# Minibinder substitutions against a DUF4180 domain protein

The target was a DUF4180 domain-containing protein from the Bacteroidota/Chlorobiota group.

Target sequence: MDVSVTIERKEQYLRVIVSGENTLTNVLAYMDEIYKACLTQNVNHVLIEERLTGPNLDTFDVFEVVIKNFGRARTLGLRIAYVDLNADHSKRGLKFAENLAHIRGVNVAVFTDTETANPWLLQDLPGCAA

Starting binder: MSEEERRERIRDEADDRLRPLLERMRRIYRRFKERQEENGDPSAERLLEELLNQFERYVMQFMASSDNHEEDEEKEIEKMIEKYEKLADQ

Backbone model:
């Protein structure tokens, strides 16, 4: 597997840093690691910081990623902030993936920077403002 | 089996029906991409973008209505695919 996944437990969410080659196999693999960590640590808020190299997954691979992961994301009640930090990637495929996820009731939003992603991820947590 | 589990299964089955269409669309995409890379054909690039736009719109519409989608919607996407398949074969 040519992908590196680092999962950091924060107080109320998991921060996941992903690097390596942008392939369908690697993306499915790192998502499996995230779901395992959410279950093991009983955490349902996830910030994904993706730094994969190579071109965007094509539209057809994006569909497969989304379809294979809908059930688990809903079952675990996940809220996911997805940040694509590869500046060479276009937003087209990410927006398509976000739209499909929303149609299937998955609580995910796509960002290009962590600073906007973090407040969105945490806004539904009780007691954070207090 | 709960009502929510049954509806989720119906949606999963509908999503699986898209898979053969995805493979056909992927084949078309590869054919146009190869033409673009081999010949520098700007019309192939425009057709690629047009194809992706229509595919994305259809998939979103199909998934949004997967509980109640009509046979006519499937026929429309099939005609679109056949059109681009013919263009890719030329």
């Amino acid at each position: 597997m040519d992908v590196s996944v680092t999962i950091e437990r924060k107080e109320q969410y998991l921060r996941v840093i992903v690097s390596g080659e942008n392939t369908l196999t690697n993306v499915l693999a790192y998502m499996d690691e995230i779901y395992k960590a959410c279950l093991t640590q009983n955490v349902n808020h996830v910030l994904i910081e993706e730094r994969l190299t190579g071109p965007n997954l094509d539209t057809f691979d994006v569909f497969e990623v989304v379809i294979k992961n809908f059930g688990r994301a809903r079952t675990l009640g996940l809220r996911i902030a997805y940040v694509d930090l590869n500046a060479d990637h276009s937003k087209r495929g990410l927006k398509f993936a976000e739209n499909l996820a929303h149609i299937r009731g998955v609580n995910v939003a796509v960002f290009t920077d962590t600073e906007t992603a973090n407040p969105w991820l945490l806004q539904d947590l009780p007691g954070c403002a207090a | 089996m709960s009502e929510e589990e049954r509806r989720e299964r119906i949606r999963d089955e509908a999503d699986d029906r898209l898979r053969p269409l995805l493979e056909r669309m992927r084949r078309i995409y590869r054919r146009f991409k190869e033409r673009q890379e081999e010949n520098g054909d700007p019309s192939a690039e425009r057709l690629l973008e047009e194809l992706l736009n229509q595919f994305e719109r259809y998939v979103m519409q199909f998934m949004a209505s997967s509980d109640n989608h009509e046979e006519d919607e499937e026929k429309e996407i099939e005609k679109m695919i056949e059109k681009y398949e013919k263009l890719a074969d030329q």

All structures and effects on binding described here were computed predictions, not measurements.

## Candidate 1: p.Arg19Asn, p.Val59Phe and p.Ala64Tyr

In the starting binder, the first parent, Arg19 on helix 1 formed a salt bridge with the target's Glu64. On helix 2, Val59 packed against the target's Phe63 and Phe96, while Ala64 only grazed its Ile103.

Replacing all three brought a large predicted loss, and the parent stayed. The binder could no longer be placed with confidence. Two bulky rings may have crowded the interface, or the missing salt bridge may have mattered, but the effects could not be separated.

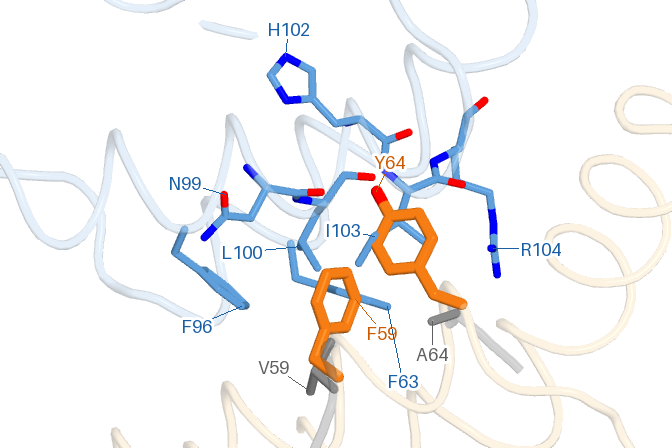
Binder substitutions p.Val59Phe and p.Ala64Tyr overlaid on the parent's pose near the target's Phe63, Phe96 and Ile103, with old side chains gray, new ones orange and target residues blue. Throughout, dashed lines are the polar contacts of just the one model drawn; some don't hold up in repeat predictions, and the text doesn't count them.

## Candidate 2: p.Tyr29Lys

The binder's Tyr29, further along helix 1, rested against the target's Phe60. Lysine here gave a predicted loss and was not kept. No reliable pose emerged, perhaps because a flexible, charged chain was a poor replacement for tyrosine beside an aromatic ring.

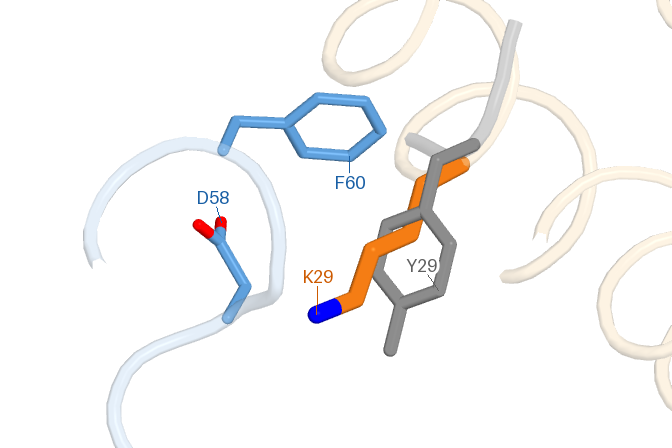
The binder's p.Tyr29Lys, overlaid on the parent's pose beside the target's Asp58 and Phe60.

## Candidate 3: p.Met60Leu

Met60, on the binder's second helix, lay against the target's Phe96, Asn99 and Ile103. The swap produced a predicted gain, making this candidate the new parent.

Leucine kept those partners and also reached the target's Leu100, although the binder's Phe55 slipped off the target's Thr59. A branched, less flexible side chain may have fitted this largely hydrophobic patch more snugly.

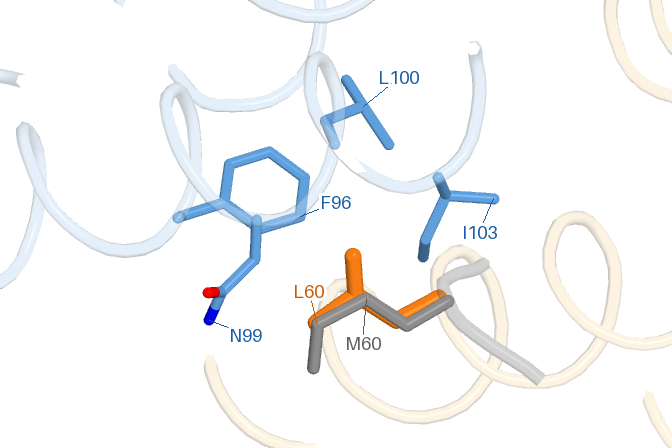
The binder's p.Met60Leu among the target's Phe96, Asn99, Leu100 and Ile103.

## Candidate 4: p.Tyr29Phe

This substitution removed only the hydroxyl from the binder's Tyr29, which still packed on the target's Phe60. The result was a large predicted loss, so tyrosine remained.

Phenylalanine made no stable contact with the target. The binder's Phe55 regained the target's Thr59, while its Glu56 stopped packing there. The parent showed no hydrogen bond from the hydroxyl to the target, so the contacts did not explain why it mattered so much.

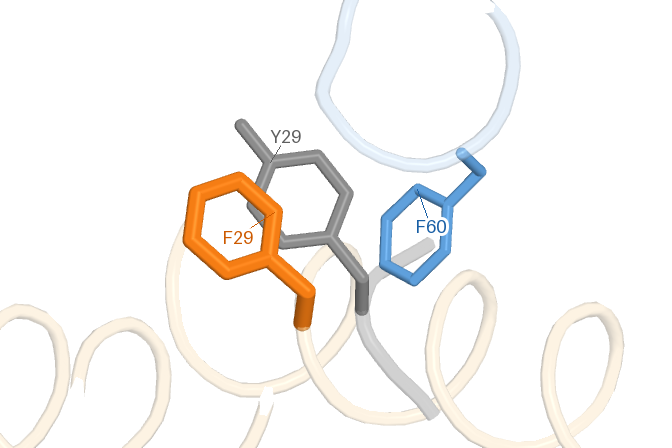
The binder's p.Tyr29Phe next to the target's Phe60.

## Candidate 5: p.Glu56Leu

Glu56, on binder helix 2, hydrogen-bonded to the target's Thr59, packed against that residue and Phe96, and formed a salt bridge with the target's Arg92. With leucine came a large predicted loss, and the candidate was dropped.

Its position on the target became uncertain. Leucine can supply hydrophobic packing but neither a side-chain hydrogen bond nor a charge, and this site probably depended on glutamate's polar tip.

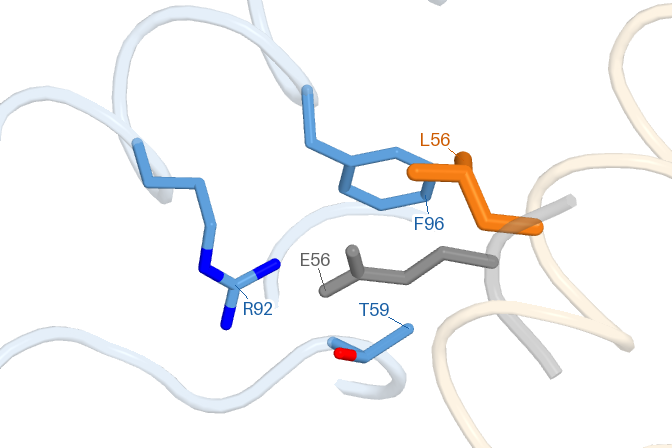
The binder's p.Glu56Leu, overlaid on the parent's pose near the target's Thr59, Arg92 and Phe96.

## Candidate 6: p.Arg26Tyr

From binder helix 1, Arg26 made salt bridges with the target's Asp58 and Asp61 and leaned on its Phe60. Tyrosine registered as a predicted loss, leaving the parent in place.

The binder adopted a different pose, in which Tyr26 packed on the target's Asn99, His102 and Ile103 and hydrogen-bonded to the histidine. Pairing a positive charge with the acidic patch had probably helped set the original orientation.

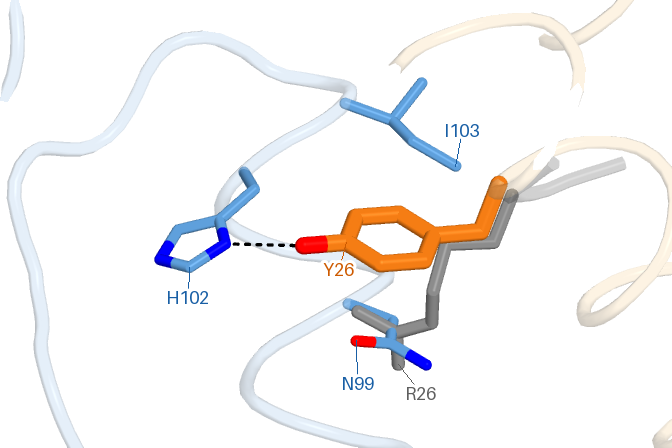
The binder's p.Arg26Tyr by the target's Asn99, His102 and Ile103, with the parent overlaid on the new pose.

## Candidate 7: p.Arg19Leu

The binder's Arg19 still had its salt bridge with the target's Glu64. Trading it for leucine yielded a predicted gain, and the substitution was carried forward.

Leu19 packed against the target's Glu64, Ile67 and Lys68. The binder's Arg26 took over the bridge to Glu64, its Leu22 also reached that residue, and its Asp12 paired with the target's Arg74. On helix 2, Glu56 lost its hydrogen bond to the target's Thr59, and Leu60 left the target's Ile103.

Leucine probably suited the nonpolar surface offered by the isoleucine and the stems of its charged neighbors. The original salt bridge may have been expendable because another arginine could replace it.

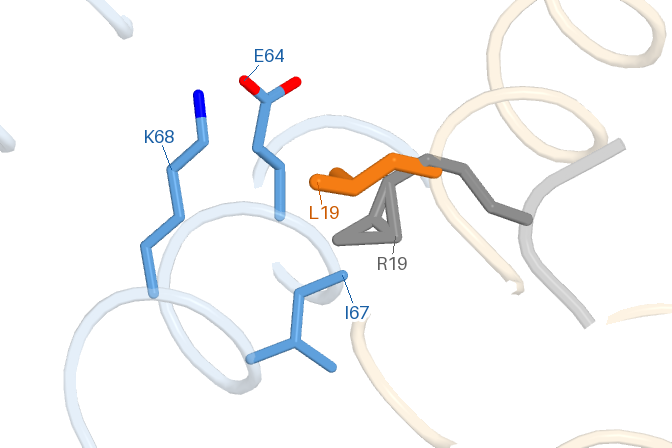
The binder's p.Arg19Leu against the target's Glu64, Ile67 and Lys68.

## Candidate 8: p.Tyr29Phe

The same swap at binder position 29 was tried in the Leu19 parent, where tyrosine continued to touch the target's Phe60. Once again it caused a large predicted loss and was discarded. This time there was no trustworthy pose at all, reinforcing the preference for tyrosine without revealing its cause.

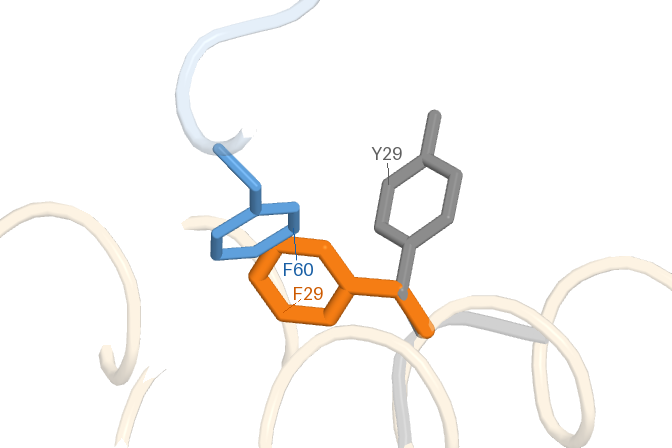
The binder's p.Tyr29Phe, overlaid on the parent's pose beside the target's Phe60.

## Candidate 9: p.Leu22Ser and p.Leu52Gln

Both binder leucines packed on the target's Phe60, Leu22 from helix 1 and Leu52 from helix 2. Leu22 also touched the target's Phe63 and Glu64. Together, the two polar replacements delivered a predicted gain and became part of the parent.

Ser22 retained only Phe63, while Gln52 lay against the target's Thr59 and Arg92. The binder's Tyr29 reached the target's Asp58, and its Glu56 recovered the hydrogen bond to Thr59. Meanwhile, binder Leu19 let go of the target's Glu64 and Lys68, and binder Phe55 left Thr59.

A smaller residue at 22 may have let the helices settle differently, or glutamine may have suited the polar edge of the site. Neither substitution was tested alone.

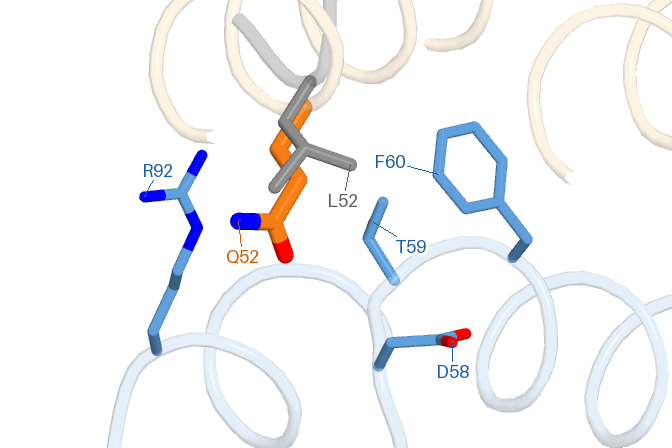
The binder's p.Leu52Gln near the target's Asp58, Thr59, Phe60 and Arg92.

## Candidate 10: p.Arg26Lys

By now the binder's Arg26 bridged to the target's Asp61 and Glu64, packed on its Phe60 and hydrogen-bonded to that residue's backbone. Lysine left predicted binding about the same, and arginine was retained.

Lys26 preserved the Phe60 packing and the Asp61 salt bridge but not the other interactions. Set beside the tyrosine result, this suggested that a positive charge on a long chain mattered more than arginine's extra bonds.

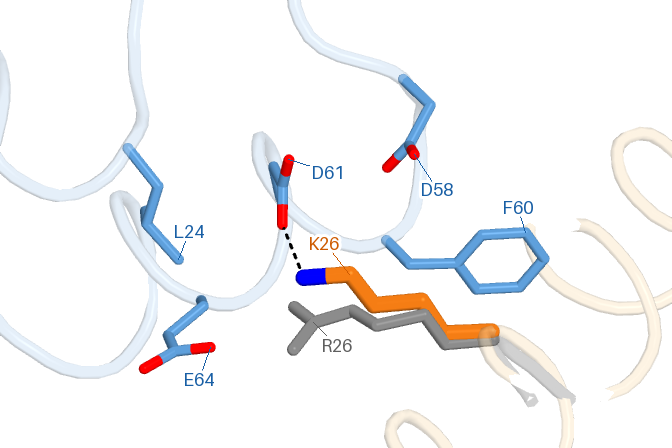
The binder's p.Arg26Lys with the target's Leu24, Asp58, Phe60, Asp61 and Glu64.

## Candidate 11: p.Val59Ala

The binder's Val59 sat against the target's Phe63, Phe96 and Leu100. Trimming it to alanine was predicted to be roughly neutral, so the parent did not change.

Ala59 still touched both rings but fell short of Leu100, and the binder's Glu49 gained a salt bridge with the target's Arg92. A small nonpolar residue seemed sufficient here. The earlier phenylalanine might have been too large, though it had come with other substitutions.

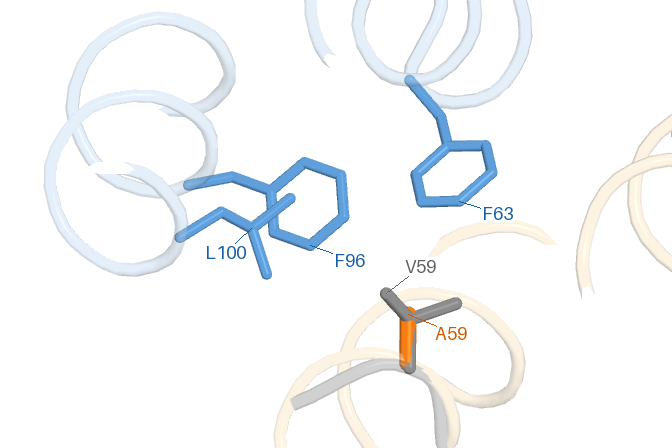
The binder's p.Val59Ala facing the target's Phe63, Phe96 and Leu100.

## Candidate 12: p.Met63Phe

Late in binder helix 2, Met63 packed on the target's Leu100 and Arg104 and made a backbone hydrogen bond to the arginine. A predicted loss followed the substitution, and methionine stayed.

The new ring touched the target's Leu100 and Ile103 but made neither interaction with Arg104. The binder's Glu8 and Asp12 lost their contacts with the target's Arg74, and its Arg11 now approached that like charge instead of Arg104. A rigid ring may have displaced this end of the interface where a flexible methionine had fitted.

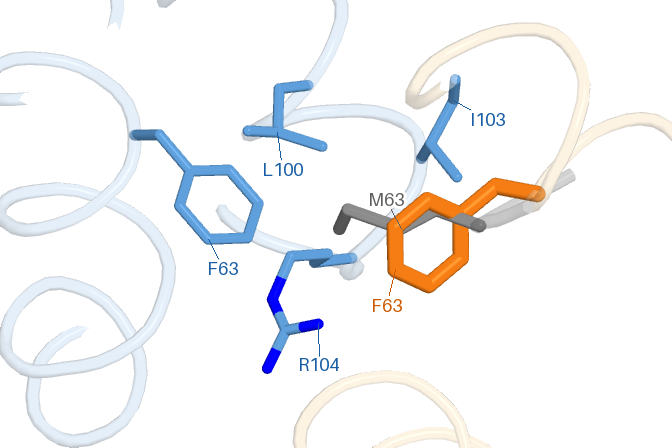
The binder's p.Met63Phe among the target's Phe63, Leu100, Ile103 and Arg104.

## Candidate 13: p.Leu60Met

This reversion replaced the binder's Leu60, which contacted the target's Phe96, Asn99 and Leu100. It brought no clear predicted change, and leucine was kept.

Methionine missed Leu100, while the binder's Arg30 picked up a salt bridge with the target's Asp61. Leucine's earlier advantage therefore seemed to depend on the surrounding design.

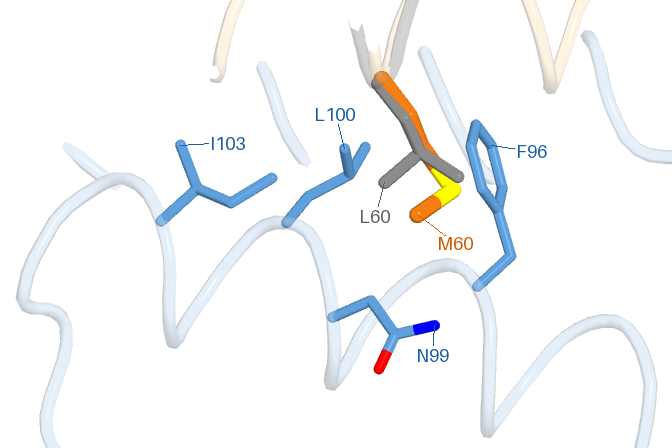
The binder's p.Leu60Met beside the target's Phe96, Asn99, Leu100 and Ile103.

## Candidate 14: p.Met25Val, p.Tyr29His and p.Phe55Val

The binder's Met25, Tyr29 and Phe55 all packed around the target's Phe60. Tyr29 also touched the target's Asp58, and Phe55 its Phe63. The combination ended in a large predicted loss and went no further.

The modelled binder found no dependable placement. Shrinking all three side chains plausibly stripped away the cradle around Phe60, although changing Tyr29 alone had already been enough to cause losses.

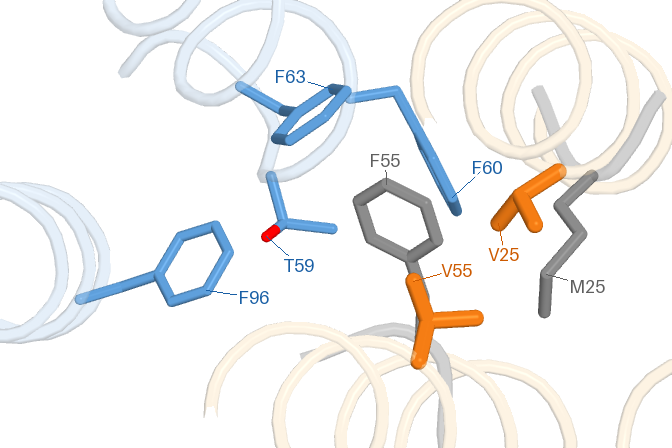
The binder's p.Phe55Val and p.Met25Val, overlaid on the parent's pose near the target's Thr59, Phe60, Phe63 and Phe96.

## Candidate 15: p.Glu23Gln, p.Glu50Asn and p.Leu51Met

Neither Glu23 on binder helix 1 nor Glu50 on helix 2 made lasting contact with the target, and the binder's Leu51 only brushed the target's Phe60. The three substitutions amounted to a predicted gain, and all entered the parent.

Gln23 lightly touched the target's Glu64, Asn50 stayed clear, and Met51 remained marginal. Elsewhere, binder Leu19 regained the target's Glu64, binder Gln52 reached its Phe60, and binder Arg30 bridged to its Asp61. The binder's Arg26 lost its hydrogen bond to the Phe60 backbone.

Removing negative charge might have eased the approach to the target's acidic patch, but the new residues' own contacts explained little, and none could be credited individually.

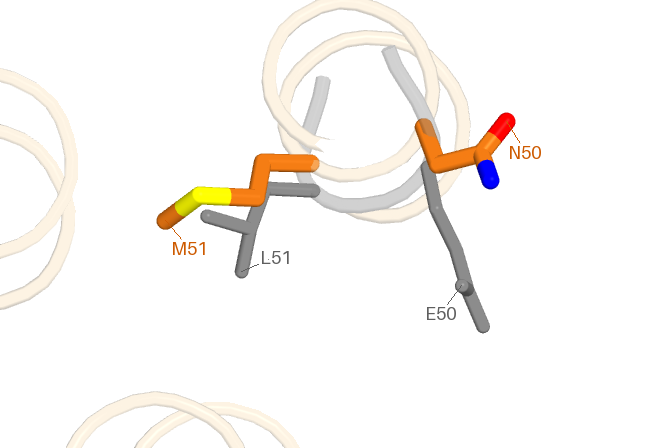
The binder's p.Leu51Met and p.Glu50Asn, with no target residue close enough to be drawn.

## Candidate 16: p.Asp15Phe, p.Tyr29Phe and p.Glu56Gln

The binder's Asp15 formed a salt bridge with the target's Arg104, and its Tyr29 packed on the target's Asp58 and Phe60. Binder Glu56 held the target's Thr59, Phe96 and Arg92. Changing all three led to a predicted loss, and the parent stood.

Phe15 packed broadly against the target's Phe63, Ile67, Phe70 and Leu100, and Phe29 kept tyrosine's partners this time. Gln56 preserved the packing and the Thr59 hydrogen bond but lacked the bridge to Arg92. The target's Arg104 exchanged partners, losing packing with binder Arg11 and the backbone bond with Met63 while gaining bonds to Glu8 and Asp12.

The added hydrophobic contact apparently did not make up for the altered charge pairs, the missing hydroxyl, or both.

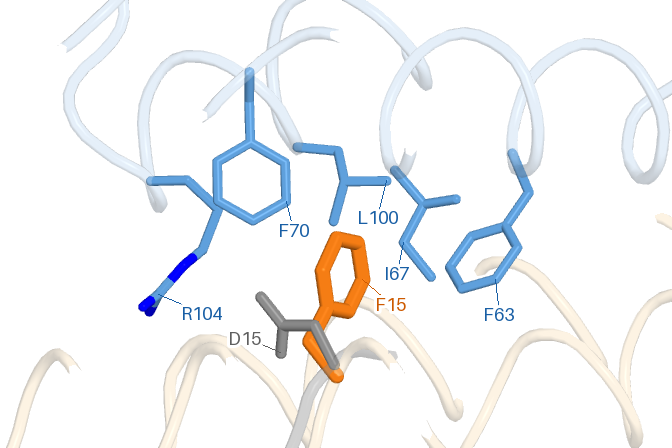
The binder's p.Asp15Phe among the target's Phe63, Ile67, Phe70, Leu100 and Arg104.

## The final design

Candidate 15 was the best overall, with a confidently modelled interface and a large predicted gain over the start. It carried p.Arg19Leu, p.Leu22Ser, p.Glu23Gln, p.Glu50Asn, p.Leu51Met, p.Leu52Gln and p.Met60Leu.

Final binder: MSEEERRERIRDEADDRLLPLSQRMRRIYRRFKERQEENGDPSAERLLENMQNQFERYVLQFMASSDNHEEDEEKEIEKMIEKYEKLADQ

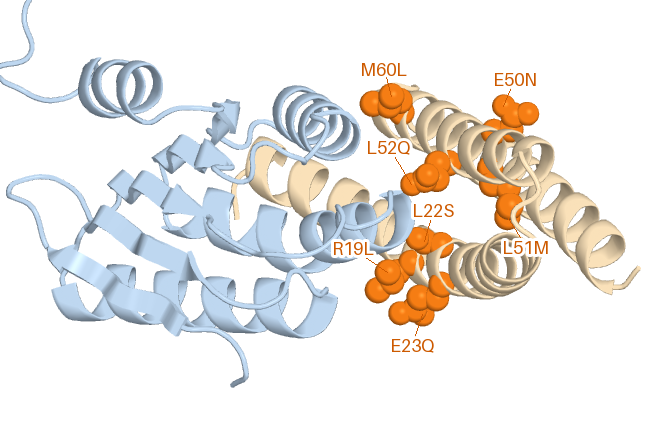
The whole final complex, with the target pale blue, the binder pale orange and side chains that differ from the start shown as orange spheres.

## What the predictions favored

The predictions favored a hydrophobic center bordered by complementary charges. The binder's Met25, Tyr29 and Phe55 surrounded the target's Phe60, and every candidate that replaced Tyr29 fared worse, even with phenylalanine. Binder Leu18 covered the target's Phe63, and leucine at 19 suited the surface around the target's Ile67. Facing the target's Phe96 and Leu100, helix 2 did well with valine or alanine at 59, leucine or methionine at 60, and methionine at 63.

At the edges, the models favored arginine or lysine at binder position 26, opposite the target's Asp61, and glutamate at 56, opposite its Thr59 and Arg92. The binder's Asp12 and Asp15 paired with the target's Arg74 and Arg104, though neither was tested alone. Ser22 with Gln52, and Gln23 with Asn50 and Met51, were supported only as groups.

The predictions argued against removing the charge at binder position 26 or 56, putting phenylalanine at 63, or shrinking the side chains around the target's Phe60 all at once. More hydrophobic contact did not by itself ensure a predicted gain.